Substitutions in an antibody Fv against polyhydroxyalkanoic acid synthase

The surface covered by this binder was a helical stretch rich in hydrophobic and basic side chains, together with the neighbouring strands and loops. It belonged to a polyhydroxyalkanoic acid synthase from Myxococcota, of which the sequence here may be a single domain. Every structure and binding effect below was predicted by computation, not measured.

Target sequence: MRHVVKHGLNQELAKKATLKAWEAYQERFAEYSPSATWVSDTRADVSFRVKGVTLKGALELEPGGVGLELEVPFLFRPFKKIAISKIEEEIRKWVAKAEKGEL

Starting Fv: VH: QVQLVQSGPEVKKPGASVKVSCKASGYTNTISLYSWVRQAPGQGLEWLGWIFEFLDMTNYAQKFQGRVTMTTDTSTSTASMELRSLRSDDTAVYYCARLEESISDSSDDETLELTIPWGQGTLVTVSS VL: DIQMTQSPVSLSASVGDRVTITCRASQSDSDDINWYQQKPGRAPKLLIYYANKRATGGPSRFSGRGSETEFSLTISSLQPEDFATYYCQQQFDLTFTFGQGTKLEIK

Backbone model:
Amino acid sequence: MRHVVKHGLNQELAKKATLKAWEAYQERFAEYSPSATWVSDTRADVSFRVKGVTLKGALELEPGGVGLELEVPFLFRPFKKIAISKIEEEIRKWVAKAEKGEL
Amino acid sequence: QVQLVQSGPEVKKPGASVKVSCKASGYTNTISLYSWVRQAPGQGLEWLGWIFEFLDMTNYAQKFQGRVTMTTDTSTSTASMELRSLRSDDTAVYYCARLEESISDSSDDETLELTIPWGQGTLVTVSS
Amino acid sequence: DIQMTQSPVSLSASVGDRVTITCRASQSDSDDINWYQQKPGRAPKLLIYYANKRATGGPSRFSGRGSETEFSLTISSLQPEDFATYYCQQQFDLTFTFGQGTKLEIK
């Protein structure tokens, strides 16, 4: 199911915060080769590699929130929840910085 | 065929700790989830927690938070569960299970098959 | 946490009977329901996963069905070796909660 991280930012600032969060996430979890390809101004397709298995998902900028999706095999369902939690952790960090004017 | 062999039975006094080990063999995949389950005499199955070795992540049942620690050792293919501050109602057979999911060679999409080998169980008796 | 309520607690049936065991989740759940068979003195054995898929090498007389909150395990023609206790388990909510079990006795 889709997970949404809520915020009070306008869309341009939300995009900046999300990009910063993704960069931090990529550095933190580089061993999983996280990648993102923006397919529109509001949506990025993301992927991860875990032991030869590619996990696919999406980031979507929506009014008042950042949507997260990850399609995973059954065994990877704990991965899904943990992975989304770690992405959300970075998004909340950078959203808070943006709300304080620190981007 | 994956096989799980657990450590032998234990007799402990209340307040002590116990560590049960689970050695896996016959597999080539390094990504795995180990789940620990116990069964008190005449009772049903009770889940204690799981550990994802690859991310060193754990999740414990609320009942056991603060008393249980699960670890893995990749070099020996061994999962371990330690239960502390033992009580008489911790007397049970403790099982490890290794959740494995294979990917079919289907040409279109990945087809998921789940297998869950179990260890033989380890009797832990807690008595004063 | 999702709670799993399993029924009946026990039942007695004859060889050749069709039996059904049910399991209800406290909240809506997907197909992440497993069914296990456990014989006395033995570790549990996976029978059904994803609510309706038979474990590799499992007997075809076992079938699962259900969705959301209601799930069942059916044995189409009971055999003497099916004397066991059966458990459902959910795995959706990062907690791998079991039902209370159903003891099946063969007359």

Binder residues carry a VH or VL label, and unlabelled residues are the target's. Numbering runs sequentially along each chain and follows no antibody scheme. Each candidate was made from the template, meaning the best design up to that point.

1. The VH L114P substitution seemed to help predicted binding. The starting Fv could not be placed reliably on the target, whereas this candidate settled with the new CDR-H3 proline against F74. Proline restricts the backbone and offers a compact nonpolar ring, so it may have both shaped the loop and given the phenylalanine something to rest on. This became the template.

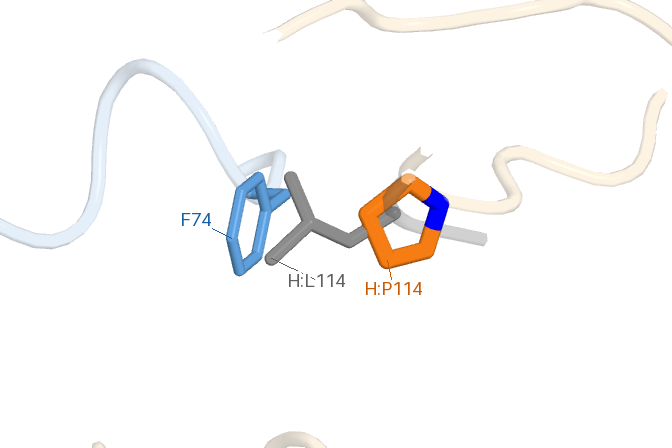
VH L114P near target F74, with the old side chain in gray, the new one in orange and target residues in blue. Dashes in these pictures mark polar contacts in a single prediction; the text follows the consensus of the predictions, so the two can differ.

2. For VH L99V, predicted affinity was similar to the template's. The shorter valine still reached both F74 and L75 from CDR-H3, and VL Y49 picked up a contact with F74. Either aliphatic side chain apparently sufficed, and the template kept its leucine.

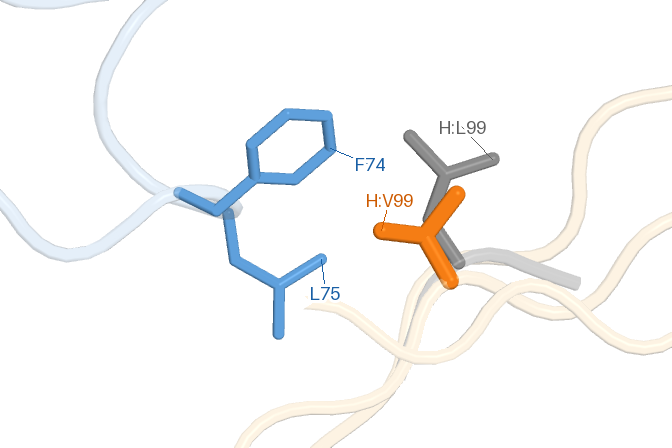
VH L99V with target F74 and L75.

3. Modelling suggested that, upon VH E101F/VL F96L, the binder lost a great deal of affinity. The CDR-H3 glutamate had lain against P73, F74 and L75 and hydrogen-bonded to the backbone of the latter two, while VL F96 in CDR-L3 had covered P78. The candidate had no dependable binding mode and was dropped. Phenylalanine cannot make those hydrogen bonds, which is a likely cause, although neither substitution was tested alone.

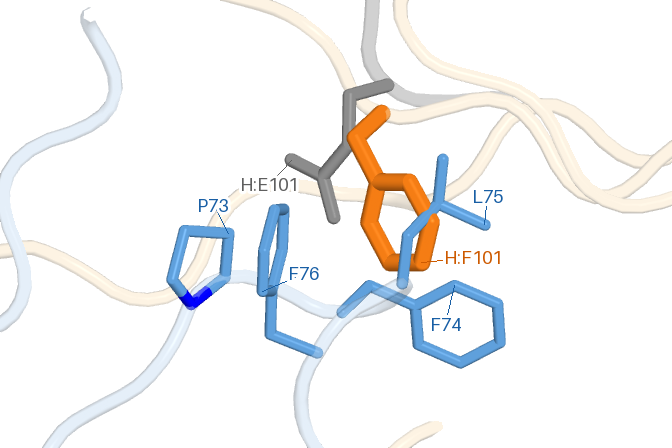
VH E101F with target P73, F74, L75 and F76.

4. Where VH L33R was made, computed affinity was preserved. The CDR-H1 leucine had only grazed L75, whereas arginine hydrogen-bonded to its backbone and lay against L75 and P78. VL Q91 also met F74, and VL L94 formed a backbone hydrogen bond with P78. However, VH L99 left L75 and VL F96 left P78, so gains and losses may have cancelled. The template stayed as it was.

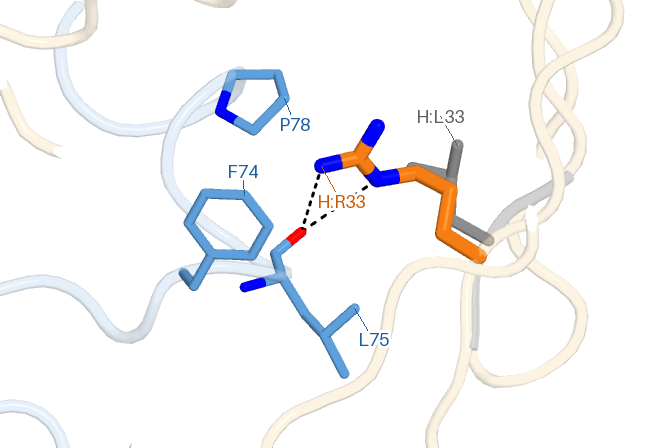
VH L33R beside target F74, L75 and P78.

5. With VH I31T, the modelled binder appeared to hold the target less tightly. Isoleucine in CDR-H1 had rested on L75, and with threonine no reliable placement emerged. A smaller, more polar side chain was probably a poor partner for that leucine, and the isoleucine was retained.

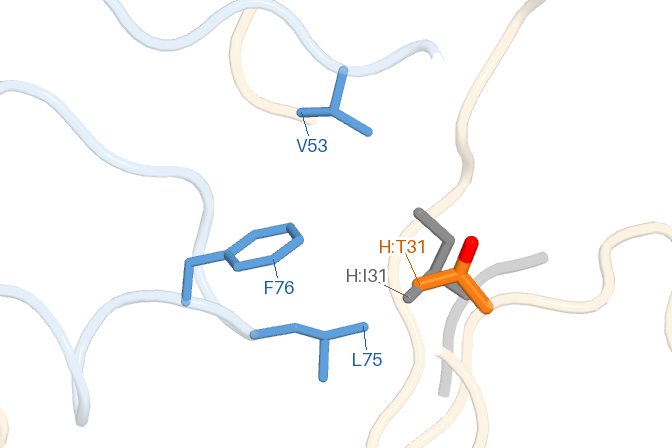
VH I31T with target V53, L75 and F76.

6. In the VH L33K/VL S30L candidate, predicted recognition of the target was poorer than in the template. VH L33 had only brushed L75 and VL S30 in CDR-L1 had no consistent partner, yet the candidate could not be positioned with confidence. Those sparse contacts did not explain the decline or single out either substitution. Both were discarded.

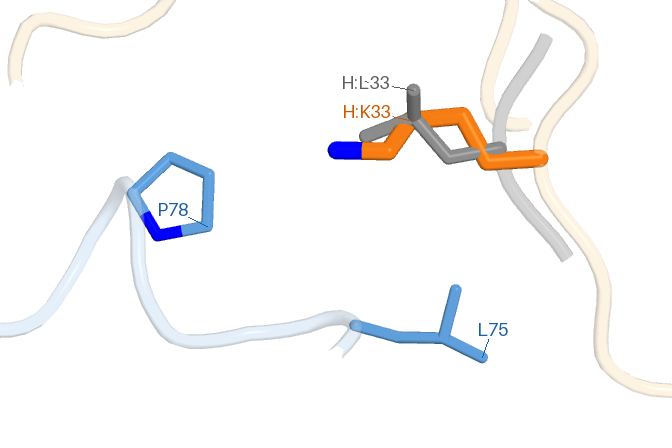
VH L33K near target L75 and P78.

7. The VL Y50W substitution seemed to make no real difference to predicted binding. Tryptophan lay against F74 and R77, as the CDR-L2 tyrosine had. Added contacts from VH I31 to F76 and from VL Y49 to F74 brought no evident benefit. The site apparently accepted either aromatic ring, and tyrosine stayed.

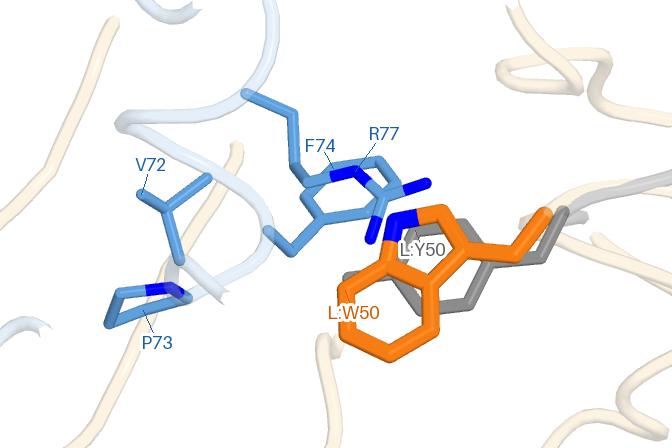
VL Y50W with target V72, P73, F74 and R77.

8. For VH L33I/VH I116V/VL D31S, computed affinity was lower than the template's. VH I33 and VH V116 made fuller contact with L75 and F74 respectively, and VL Q91 also met F74. But serine in CDR-L1 gave up the aspartate's salt bridge to R77. Elsewhere, VH L55 left F76, VH L99 left L75, and VH E101 lost its hydrogen bond to the L75 backbone. The new packing presumably could not repay those losses, and the set was rejected.

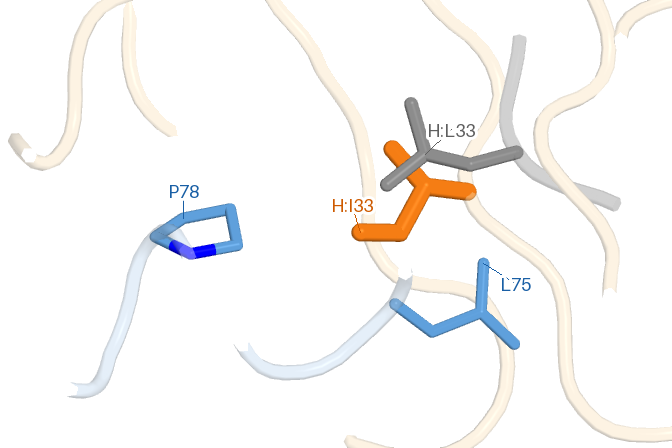
VH L33I beside target L75 and P78.

9. Modelling suggested that the binder retained its affinity upon VL Q91M. The CDR-L3 glutamine had skimmed F74 and P78, while methionine settled against F74 alone. A little more nonpolar contact with an already well-covered ring apparently added nothing, so the template was unchanged.

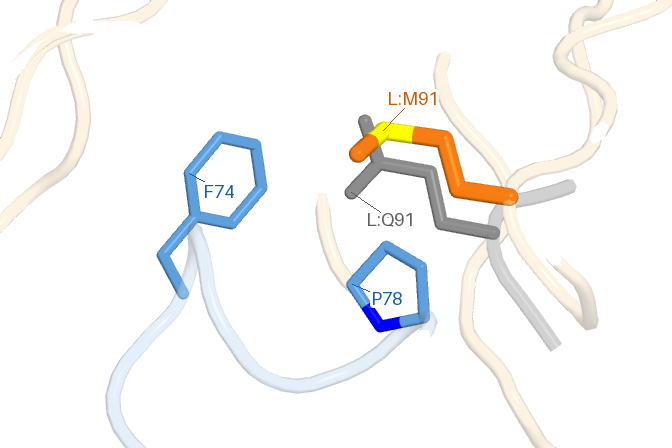
VL Q91M with target F74 and P78.

10. Where VH S32Y/VH M57S/VH D108Y was introduced, predicted affinity climbed. VH Y32 touched L75 as lightly as serine had, and VH S57 in CDR-H2 kept only a trace of methionine's contact with F79. In CDR-H3, VH Y108 just reached T54 and K56, where aspartate had no regular partner. These faint contacts did not account for the gain, and no one substitution could be credited. All three entered the template.

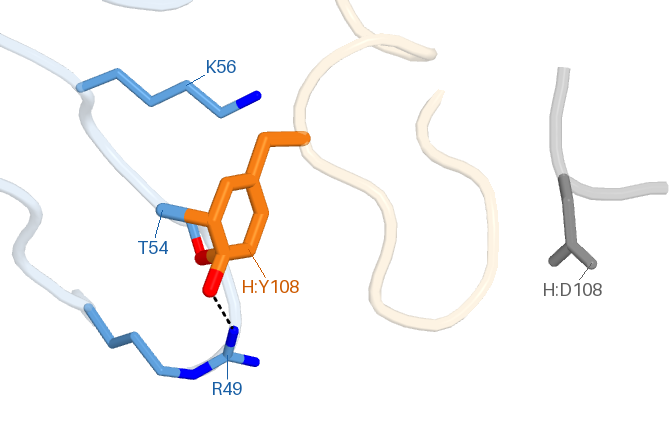
VH D108Y near target R49, T54 and K56.

11. With VH F52Y, the binder was predicted to bind less tightly. The CDR-H2 phenylalanine had nestled among L75, F76 and F79, and tyrosine lost the F76 contact. Its hydroxyl was probably awkward to accommodate in such a nonpolar cluster and may have shifted the ring. Phenylalanine was kept.

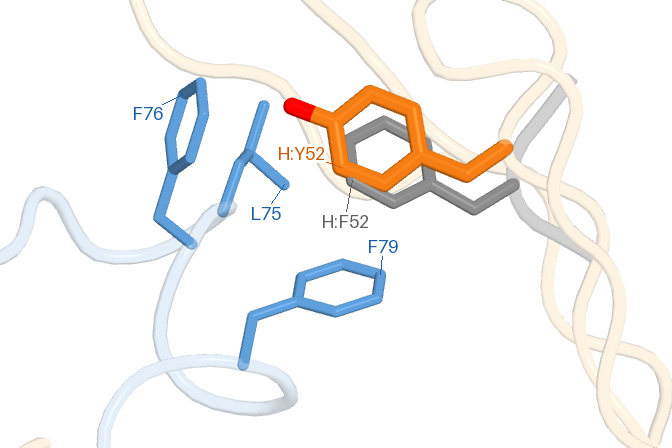
VH F52Y with target L75, F76 and F79.

12. In the VH L99V/VL S30D/VL F92Y candidate, modelled recognition was about equal to the template's. Valine again held F74 and L75. VL D30 turned a glancing contact with M1 into packing and a hydrogen bond to its backbone, and also formed a salt bridge with K80. VL Y92 leaned more fully on K81, and VL Q91 met F74. However, VL D29 lost its salt bridge to K81, so one ion pair may simply have replaced another. The candidate was not adopted.

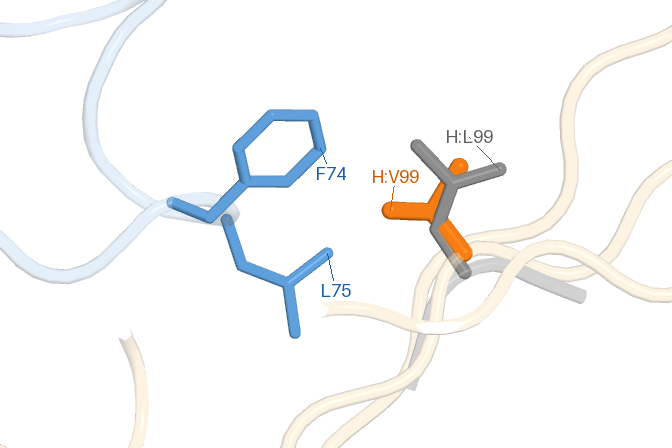
VH L99V beside target F74 and L75.

13. The VL D32L/VL Y49G pair seemed to hurt predicted binding badly. Leucine in CDR-L1 touched F74 in place of the aspartate's packing and salt bridge with R77, and glycine removed the framework tyrosine's slight contact with F74. VH P114 also left F74, VL Y50 lost its hydrogen bond to that residue's backbone, and VL F96 left P78. Losing a charge partner for R77, opening a gap in the framework, or both could have unsettled the site. Neither substitution was kept.

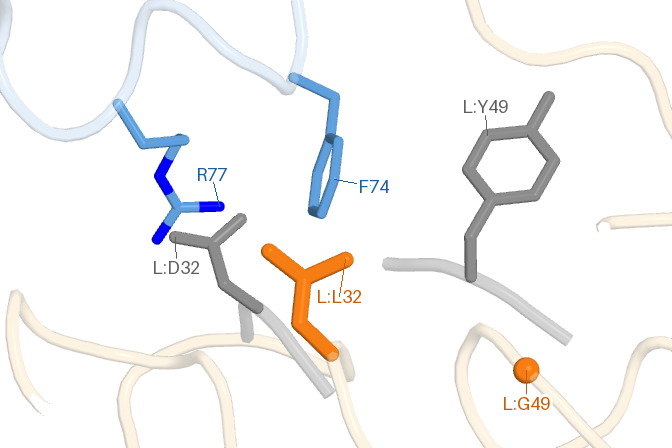
VL D32L/VL Y49G with target F74 and R77.

14. For VH Y32R/VH Y108G/VH D109N, predicted affinity was far lower than the template's. The two tyrosines had made only light contacts, VH Y32 with L75 and VH Y108 with T54 and K56, and VH D109 had no lasting one. Even so, the candidate lacked a credible placement and was set aside. The contacts offered little explanation, though a more flexible CDR-H3 or a less negative charge facing a basic surface might have contributed.

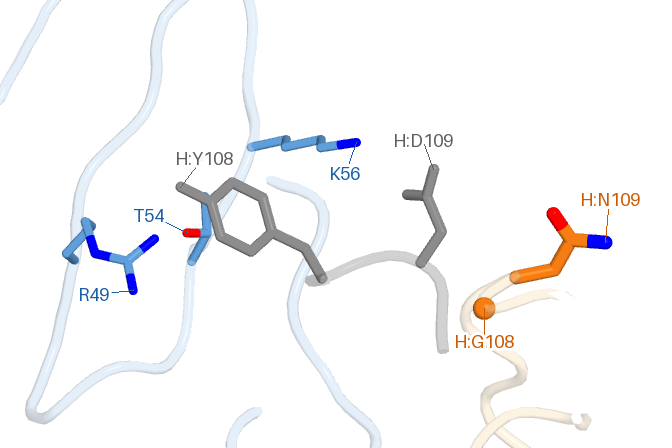
VH Y108G/VH D109N near target R49, T54 and K56.

15. Modelling suggested that, upon VH L33R in the current template, the binder gained affinity. Arginine again replaced a marginal L75 contact with a hydrogen bond to its backbone and packing against P78. VL L94 exchanged its packing on P78 for a backbone hydrogen bond, while VH L99 left L75 and VL F96 left P78. Unlike in candidate 4, VL D93 gained packing and a salt bridge with K81, which may have tipped the balance. A substitution that was neutral in one background thus paid off in another, and it was carried forward.

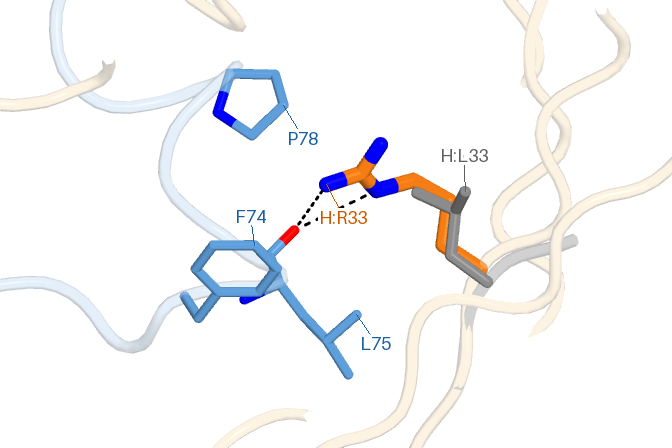
VH L33R with target F74, L75 and P78.

16. Where VL Q91R was made, computed affinity fell sharply. Glutamine had by now been lying against R77 and P78, whereas arginine turned to F74 and hydrogen-bonded to its backbone. Although new contacts appeared elsewhere with V50, L75 and F74, the salt bridge from VL D32 to R77 broke, VH R33 left P78 and VH I116 left F74. Since uncharged methionine had been tolerated in an earlier template, a positive charge beside R77 was the likely problem. Glutamine stayed.

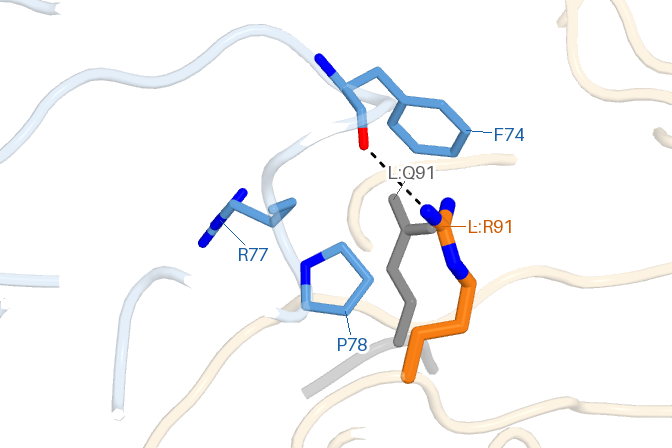
VL Q91R with target F74, R77 and P78.

17. With VH E110P/VL S30D, the modelled binder appeared to grip the target more tightly. Neither residue at VH position 110 made steady contact, so any effect of proline was probably indirect, perhaps through the shape of CDR-H3. VL D30 hydrogen-bonded to the backbone of M1, which serine had only brushed. VL D29 gained a hydrogen bond to the target's histidine H3 and packing against K80, and VH D56 formed a salt bridge with K51. VL S30D had also been part of the neutral candidate 12, so its own share remained unclear. The pair joined the template.

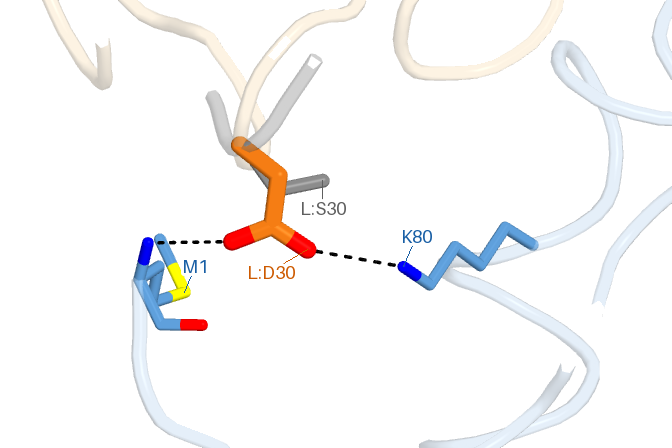
VL S30D near target M1 and K80.

18. In the VH Y108L/VL D29G/VL F92D candidate, predicted recognition was far poorer than in the template. VH Y108 had come to rest on E71 and P73, while leucine merely skimmed V53 and T54. Glycine erased the hydrogen bond from VL D29 to H3 and its packing and salt bridge with K80. VH I103 also left V53 and P73, and VH I116 left F74. VL D92 swapped packing on K81 for a salt bridge, but neither that nor fresh contacts with F74, L75 and P78 appeared to compensate. The template was retained.

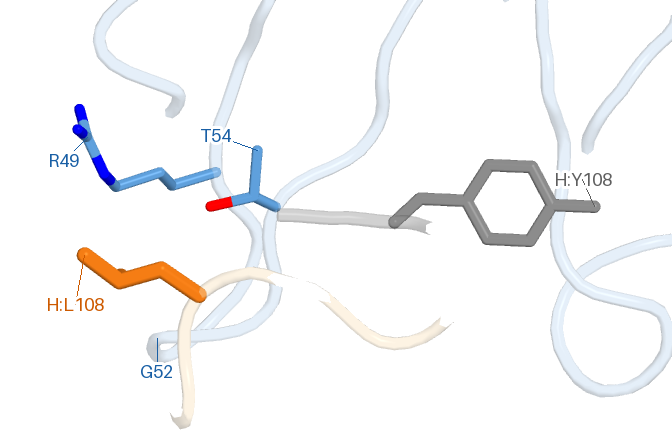
VH Y108L with target R49, G52 and T54.

The best design overall was candidate 17, which carried VH S32Y/L33R/M57S/D108Y/E110P/L114P and VL S30D. It was predicted to bind far better than the starting Fv, although confidence in its modelled interface was only moderate.

Final Fv: VH: QVQLVQSGPEVKKPGASVKVSCKASGYTNTIYRYSWVRQAPGQGLEWLGWIFEFLDSTNYAQKFQGRVTMTTDTSTSTASMELRSLRSDDTAVYYCARLEESISDSSYDPTLEPTIPWGQGTLVTVSS VL: DIQMTQSPVSLSASVGDRVTITCRASQSDDDDINWYQQKPGRAPKLLIYYANKRATGGPSRFSGRGSETEFSLTISSLQPEDFATYYCQQQFDLTFTFGQGTKLEIK

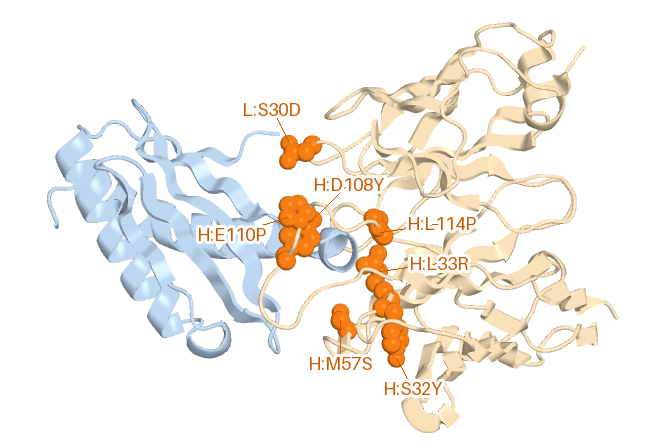
The whole final complex, with the target in pale blue, the binder in pale orange and side chains that differ from the start as orange spheres.

For this target, the predictions favoured a nonpolar cradle around F74, L75, F76, P78 and F79. Compact side chains at VH L99, VH P114 and VH I116 surrounded F74, along with an aromatic ring at VL position 50. VH I31 and VH F52 covered L75, while VH W50, VH F52, VH F54, VH L55 and VH I103 shared the rest of the patch. Conservative swaps around F74 were tolerated without improving anything.

Within that cradle, the models favoured side chains able to hydrogen-bond to the target's backbone: glutamate at VH position 101 and, in a suitable background, arginine at VH position 33. At the rim they favoured acidic partners for the basic residues, with VL D31 and VL D32 facing R77, VL D29 facing K80, VL D93 facing K81 and VH D56 facing K51. VH Y108, VH P110 and VL D30 belonged to favourable combinations but were never tested alone.

The predictions argued against adding polarity at VH I31 or VH F52, and against a positive charge at VL position 91. With less certainty, because those substitutions came in groups, they also argued against replacing VH E101, shrinking VH Y108 or removing the CDR-L1 aspartates, even when new hydrophobic contacts appeared in return.